# Fitting a nanobody to NusA

A tryptophan, one of a pair carried on strands, is the most conspicuous landmark of this site on transcription elongation factor NusA from Candidatus Verstraetearchaeota. The binder is a nanobody. All structures and binding effects are predictions from computer-built interfaces, not measurements.

Target sequence: MVRTPVCYFCAKTGVLCATCQDRLDRGEISDIDIEVSKWFIELENSIPQLKDCTVHKAVLGDGLLVILVSCSRGGSSKVLWNRVSKVLSERKKGVNVRVVEKTSSIKKLVEQIVAPVRVIGANTIWLPDGSWESTLKIPRSEVKRLPAEPRVIEQIVKEISGEVVKLVAV

Starting nanobody: QLQLVESGGGLVQAGGSMRLSCAASRNIDDYVMGWHRQAPGKQRELVAKIDDESTNYADSVKGRFTISRDNTKNTVYLQMNSLKVEDTAVYYCAAREIYTRKTYWGQGTQVTVSS

Modelled complex:
């Protein structure tokens, strides 16, 4: 069974148990996490590969929903996530949906969000606490194909990853 | 909780080589691993970092230092060649899990480069 940030019965019914309600009240989960959890439970019926996967977090911005996932089986899942992203974009009208795999590379995280738009360069400033801030370069000719305004993408990346990024057209 | 233990530091003559090791108490696949250093009276600075795509280096160490990792041993290495007196510092291993916004630090190992 696919793992989700909300328990199976809470996601399926829309009625939260005391534990999930406490997590919602504390901000550990959000309303969009509940909605996305229901979607993945339903999708598993037609996409059995999801049984080996975990939905970690969903972040909704203006026109863009990003869903962070990981799977216990190795190897590339680009075909799977492109398929899932398309299905979910049809469900949530007016919102581009991007399912992205957990990665330790902020550049690779952003590449998954903005695909097929390219990230052609990065400049990173490291802070003494071990965090960093990154400027990521996008071809100016491709800016119109971004799934949301650059500011929205930057906000989502900060919320989902905790890292500050700036998209710059070049 | 992730624990990091550095080893391999010590005294080395200028022009020499040294390898630092950092052992993690658990799996490091989802972490950005790095080496930082702090010389007396200076701010801690990044030396090198490694994620699942790439490595990055401070300009002052490019071509001389190499970061690598062995995820089966939960260990990160810093190979330091052509050492200079200005490389003298306490070297710290760091691990950052970006999605939890936590950074873990080792206690440091002293590297002293003598002329």
């Amino acid at each position: 069974m696919v793992r989700t940030p909300v328990c199976y019965f809470c996601a399926k019914t829309g009625v939260l148990c005391a534990t999930c309600q406490d997590r919602l009240d504390r901000g550990e989960i959000s309303d969009i996490d509940i909605e996305v959890s229901k979607w993945f439970i339903e999708l598993e019926n037609s996409i059995p590969q999801l049984k080996d996967c975990t939905v970690h977090k969903a972040v909704l911005g203006d026109g863009l929903l990003v869903i962070l996932v990981s799977c216990s089986r190795g190897g590339s899942s680009k075909v799977l996530w492109n398929r899932v992203s398309k299905v979910l974009s049809e469900r949530k009208k007016g919102v581009n949906v991007r399912v992205v795999e957990k990665t330790s590379s902020i550049k690779k995280l952003v590449e998954q969000i903005v695909a097929p738009v390219r990230v052609i360069g990065a400049n990173t400033i490291w802070l003494p606490d071990g965090s960093w801030e990154s400027t990521l370069k996008i071809p100016r000719s491709e800016v119109k194909r971004l799934p949301a305004e650059p500011r929205v993408i930057e906000q989502i990346v900060k919320e989902i990853s905790g890292e500050v990024v700036k998209l710059v057209a070049v | 909780q992730l624990q990091l233990v550095e080893s391999g530091g010590g005294l080395v003559q200028a022009g020499g080589s040294m390898r630092l090791s950092c052992a993690a108490s658990r799996n490091i696949d989802d972490y950005v691993m790095g080496w930082h250093r702090q010389a007396p009276g200076k701010q801690r600075e990044l030396v090198a970092k490694i994620d699942d795509e790439s490595t990055n280096y401070a300009d002052s160490v490019k071509g001389r230092f190499t970061i690598s990792r062995d995820n089966t041993k939960n260990t990160v290495y810093l190979q330091m060649n052509s050492l200079k007196v200005e490389d003298t510092a306490v070297y710290y291993c760091a691990a950052r899990e970006i999605y939890t916004r936590k950074t873990y630090w080792g206690q440091g190992t002293q590297v002293t480069v003598s002329s």

Numbering runs sequentially along each chain rather than following an antibody scheme. Each candidate makes substitutions in the current lead, the best nanobody so far.

## 1. Asp30Gln and Asp52Leu

Problem: Is the candidate with Asp30Gln and Asp52Leu predicted to bind better than the start?

Solution: No, it is predicted worse and is dropped. In the start, CDR1 Asp30 only grazes the target, while CDR2 Asp52 hydrogen-bonds to target Thr103 and Ser104. Leucine's side chain cannot form such bonds, a plausible cause, but the substitutions come together and the candidate has no reliable model.

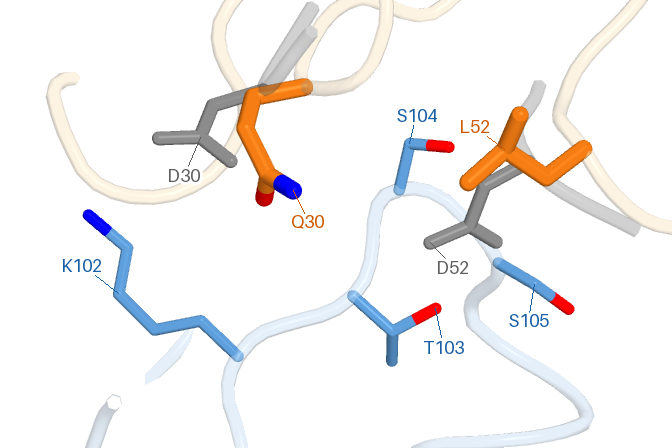
Asp30Gln and Asp52Leu, with old side chains gray, new ones orange, and target Lys102 through Ser105 blue. Each close-up shows one of several predicted models, with close polar atoms joined by dashes; the text counts only contacts that most of the models share.

## 2. Asp52Glu

Problem: Is predicted binding impaired by Asp52Glu?

Solution: No, it is preserved. The longer acid keeps hydrogen bonds to target Thr103 and Ser104 and forms a salt bridge with target Lys108. The added contact brings no clear advantage, so the current lead stands.

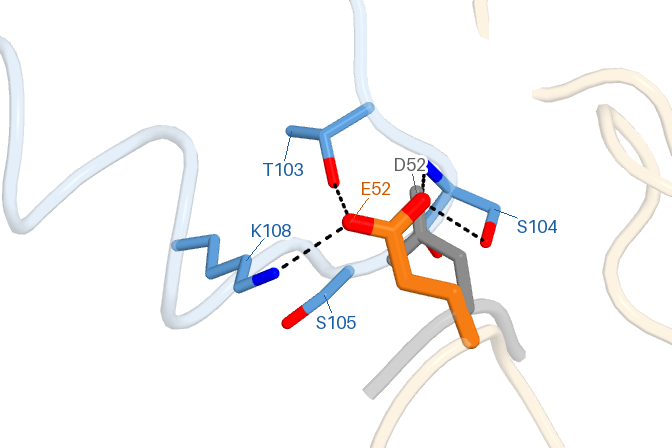
Asp52Glu beside target Thr103, Ser104, Ser105 and Lys108.

## 3. Lys49Ile

Problem: Would Lys49Ile be expected to mature affinity?

Solution: No, predicted affinity stays flat, and lysine remains. Both side chains at this CDR2 position rest against target Trp126, suggesting that either hydrocarbon surface suits the ring. A new contact between binder Ala94 and that tryptophan makes no evident difference.

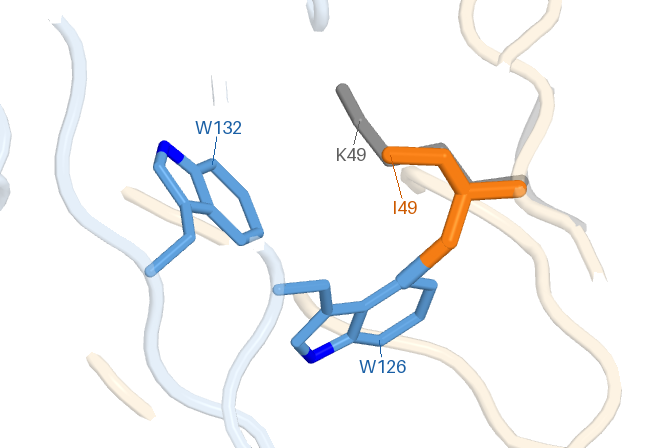
Lys49Ile with target Trp126 and Trp132.

## 4. Tyr99Gln

Problem: Does the Tyr99Gln candidate retain less predicted affinity than the current lead?

Solution: Yes, it retains less, so tyrosine stays. This CDR3 residue lies against target Leu68, Lys102 and Ser161 and hydrogen-bonds to the backbone of target Thr103. The glutamine candidate cannot be placed with confidence, but a smaller, flexible amide probably replaces the ring's broad surface poorly.

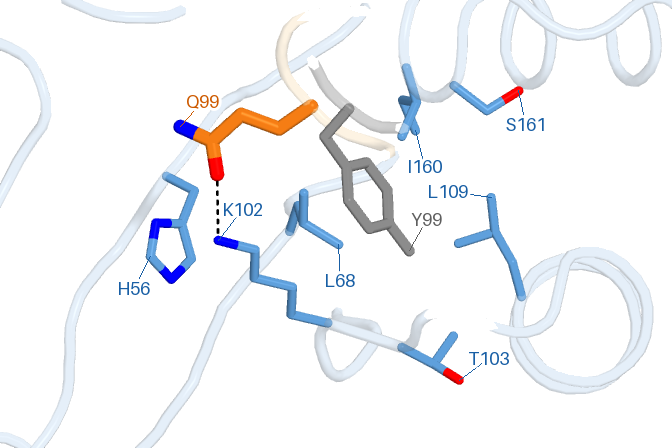
Tyr99Gln among target residues including Leu68, Lys102, Thr103 and Ser161.

## 5. Val32Tyr and Arg101Lys

Problem: Are Val32Tyr and Arg101Lys together predicted to make a better binder?

Solution: No, the prediction is worse, and neither is kept. In the current lead, CDR1 Val32 touches target Ser104 and Trp132, while CDR3 Arg101 hydrogen-bonds to the target backbone at Lys158 and Glu159. Tyrosine might crowd its neighbours, or lysine might lose those bonds; no dependable structure settles the matter.

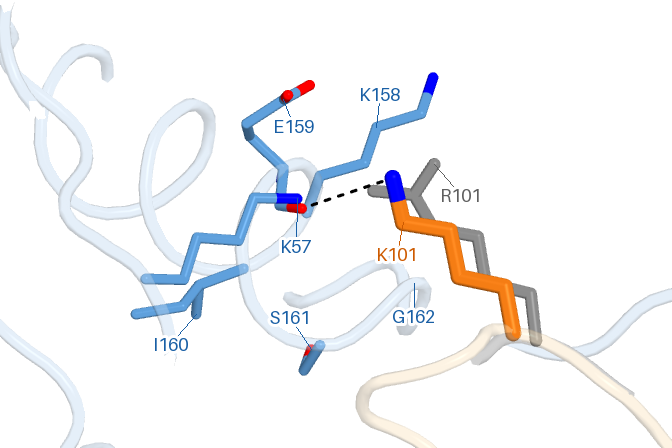
Arg101Lys near target Lys57 and Lys158 through Gly162.

## 6. Asp30Leu

Problem: Does Asp30Leu impair modelled binding?

Solution: Not at all; predicted binding is enhanced, and this becomes the current lead. Aspartate only brushes target Lys102 and Ser104, whereas leucine settles against target Lys102 and Thr103. Lysine's carbon chain and threonine's methyl group likely offer it a nonpolar patch, even though both residues are polar.

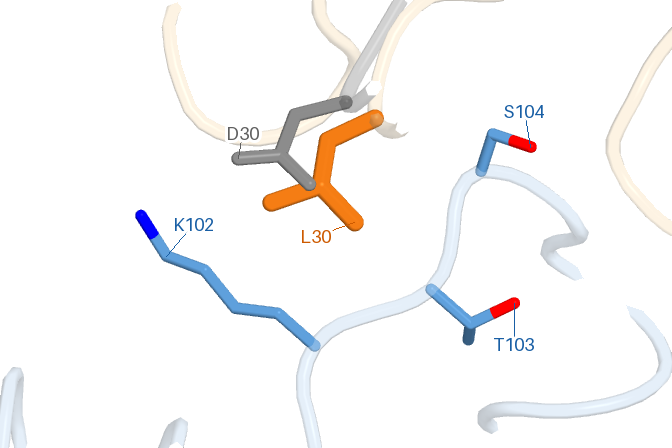
Asp30Leu beside target Lys102, Thr103 and Ser104.

## 7. Asp52Glu and Thr55Ala

Problem: Would Asp52Glu with Thr55Ala count as affinity-maturing in the predictions?

Solution: Yes, computed affinity rises, and both are carried forward. Binder Asp52 already forms a salt bridge with target Lys108 in the current lead. Glutamate keeps it, adds a hydrogen bond to target Ser104, and nestles against target Thr103 and Lys108. CDR2 position 55 makes no lasting target contact with either side chain. Since Asp52Glu alone is neutral in candidate 2, neither substitution can take sole credit.

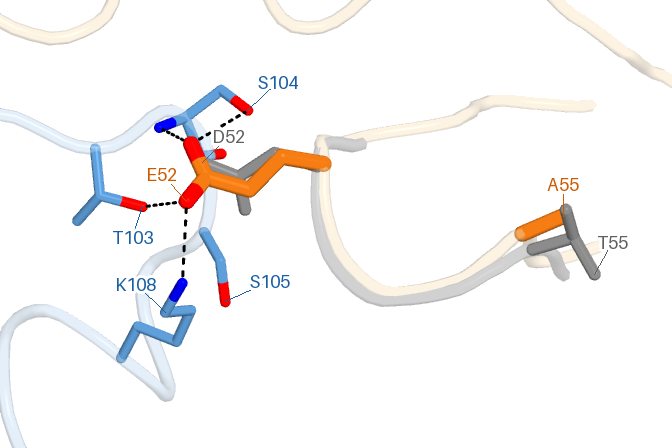
Asp52Glu and Thr55Ala with target Thr103, Ser104, Ser105 and Lys108.

## 8. Asp51Gly and Glu52Arg

Problem: Do Asp51Gly and Glu52Arg leave less predicted affinity than the current lead holds?

Solution: Yes, far less, and both are discarded. No trustworthy pose emerges. Glycine removes the side chain of a residue that meets target Ser104 and Ser105, and arginine puts a positive charge where glutamate pairs with target Lys108. Either could contribute.

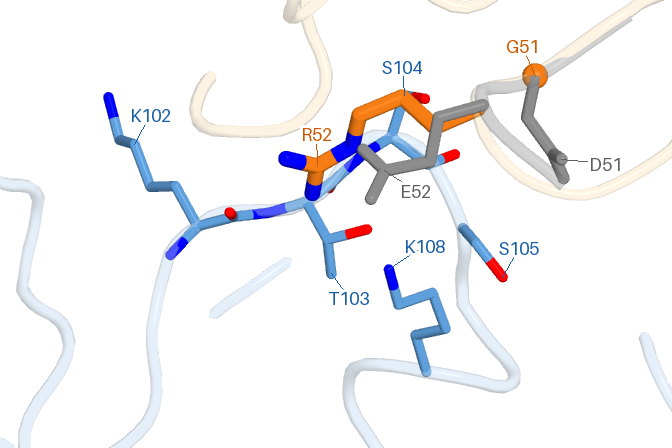
Asp51Gly and Glu52Arg laid onto the current lead's pose, near target Lys102 through Ser105 and Lys108.

## 9. Arg101Lys

Problem: Is Arg101Lys alone predicted to give the better binder?

Solution: No, it is predicted comparable, and arginine stays. Both residues touch target Gly162, and lysine also sits near the like-charged target Lys57 without evident cost. This hints that Val32Tyr is the liability in candidate 5, although the backgrounds differ.

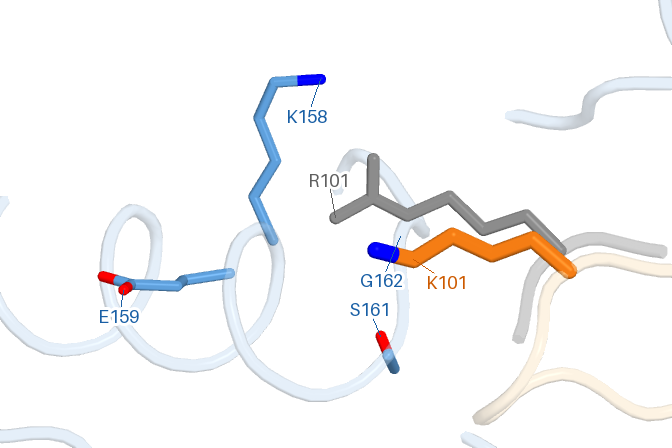
Arg101Lys beside target Lys158, Glu159, Ser161 and Gly162.

## 10. Tyr99Phe

Problem: Is binding expected to suffer with Tyr99Phe?

Solution: No, predicted binding is preserved, leaving the current lead unchanged. Phenylalanine loses the hydrogen bond to target Thr103's backbone but keeps the ring's contacts and adds target Leu109. Binder Glu97 also gains a salt bridge with target Lys102. Taken with Tyr99Gln, this suggests that the ring matters more than its hydroxyl.

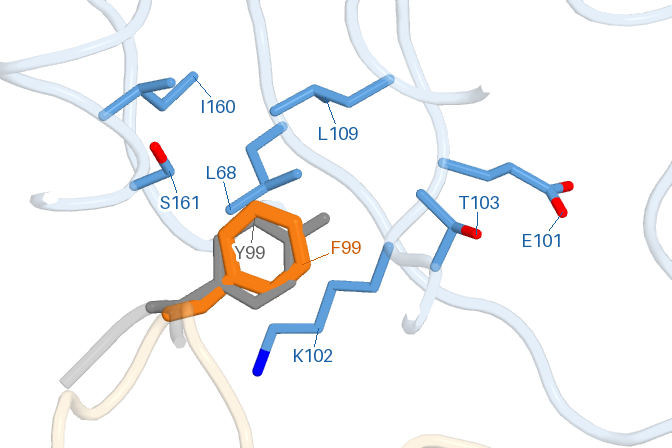
Tyr99Phe among target residues including Leu68, Lys102, Thr103 and Leu109.

## 11. Lys49His

Problem: Would Lys49His be predicted to mature affinity?

Solution: No, computed affinity stays level, and histidine is not adopted. Binder Lys49 now only skims target Thr124 and Trp132, while histidine leans on target Thr124 and Trp126. Other contacts with the target's tryptophans come and go. With three side chains faring alike, this position appears tolerant.

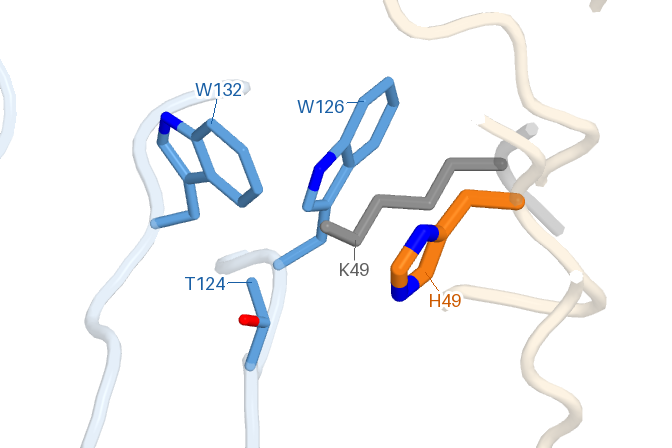
Lys49His with target Thr124, Trp126 and Trp132.

## 12. Tyr31Arg and Glu52Lys

Problem: Does the candidate with Tyr31Arg and Glu52Lys retain less computed affinity than the current lead?

Solution: Yes, far less, so it is set aside. Its pose is uncertain. CDR1 Tyr31 scarcely meets target Ser104, whereas binder Glu52 makes several hydrogen bonds and a salt bridge. As in candidate 8, charge reversal beside target Lys108 is the likelier cause, though neither candidate isolates it.

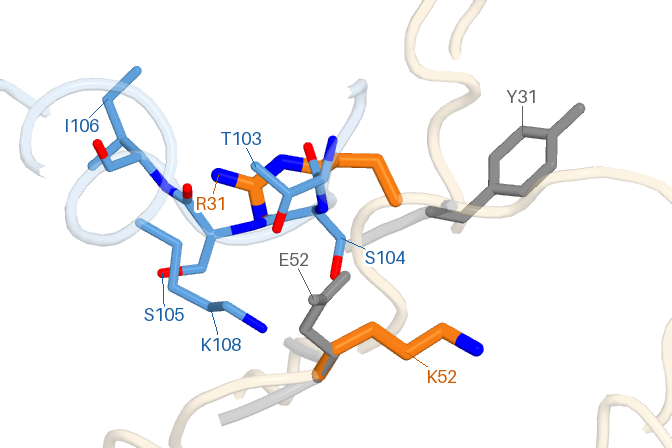
Tyr31Arg and Glu52Lys laid onto the current lead's pose, near target Thr103 through Ile106 and Lys108.

## 13. Ile98Lys

Problem: Is the Ile98Lys candidate predicted to be the better binder?

Solution: Yes, it is predicted better and becomes the current lead. Isoleucine in CDR3 merely rests against target Glu163. Lysine forms a salt bridge with that acid, touches target Ser161 and hydrogen-bonds to target Ser104's backbone, so its charged tip seems a better match. Binder Tyr99 and Arg101 also gain contacts, with target Ile160 and Glu159 respectively, while some packing elsewhere is lost.

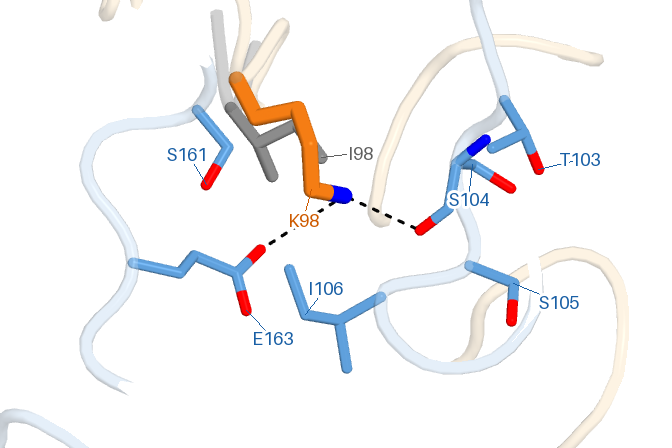
Ile98Lys with target Thr103 through Ile106, Ser161 and Glu163.

## 14. Glu52Asp and Lys98Leu

Problem: Is modelled binding impaired by Glu52Asp with Lys98Leu?

Solution: Yes, it is predicted to be severely impaired, and neither is kept. Aspartate still bonds with target Thr103, Ser104 and Lys108, but leucine loses lysine's salt bridge to target Glu163 and hydrogen bond to target Ser104. That points toward position 98, though not conclusively: both positions change, and other contacts shift, with binder Arg96 now pairing with target Glu163.

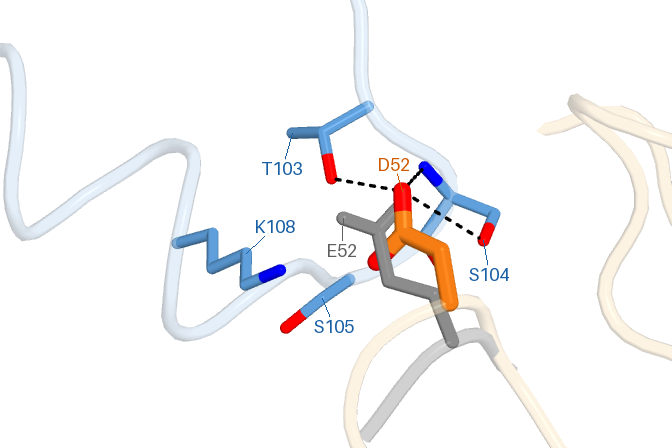
Glu52Asp beside target Thr103, Ser104, Ser105 and Lys108.

## 15. Asn56Tyr

Problem: Would Asn56Tyr be expected to mature affinity?

Solution: No, it sharply erodes predicted affinity, so asparagine stays. Both CDR2 side chains contact target Thr124 and Trp126, but only asparagine hydrogen-bonds to the threonine. The lost bond, perhaps with an awkward fit for the larger ring, may explain the drop.

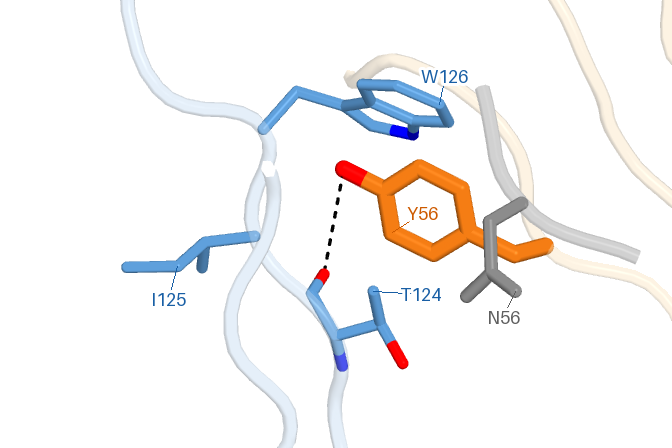
Asn56Tyr against target Thr124, Ile125 and Trp126.

## What the predictions favor

The best design carries Asp30Leu, Asp52Glu, Thr55Ala and Ile98Lys. It is predicted to bind far better than the start, with moderate confidence in its modelled interface.

Final nanobody: QLQLVESGGGLVQAGGSMRLSCAASRNIDLYVMGWHRQAPGKQRELVAKIDEESANYADSVKGRFTISRDNTKNTVYLQMNSLKVEDTAVYYCAAREKYTRKTYWGQGTQVTVSS

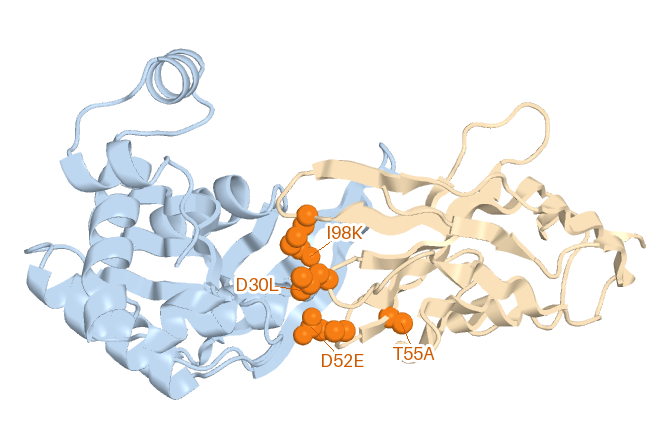
The whole final complex, target pale blue and binder pale orange, with side chains that differ from the start as orange spheres.

The predictions favor an acid at binder position 52, facing target Thr103, Ser104 and Lys108, and a lysine at 98, facing target Glu163. They also favor nonpolar leucine at 30 against target Lys102 and Thr103, an aromatic ring at 99 beside target Leu68, and a compact, hydrogen-bonding asparagine at 56 by target Thr124.

Binder position 49 tolerates isoleucine or histidine, and 101 accepts lysine. The predictions argue against tyrosine at 56 and glutamine at 99. Less certainly, because the evidence comes from paired substitutions, they disfavor positive or nonpolar side chains at 52, leucine at 98 and tyrosine at 32.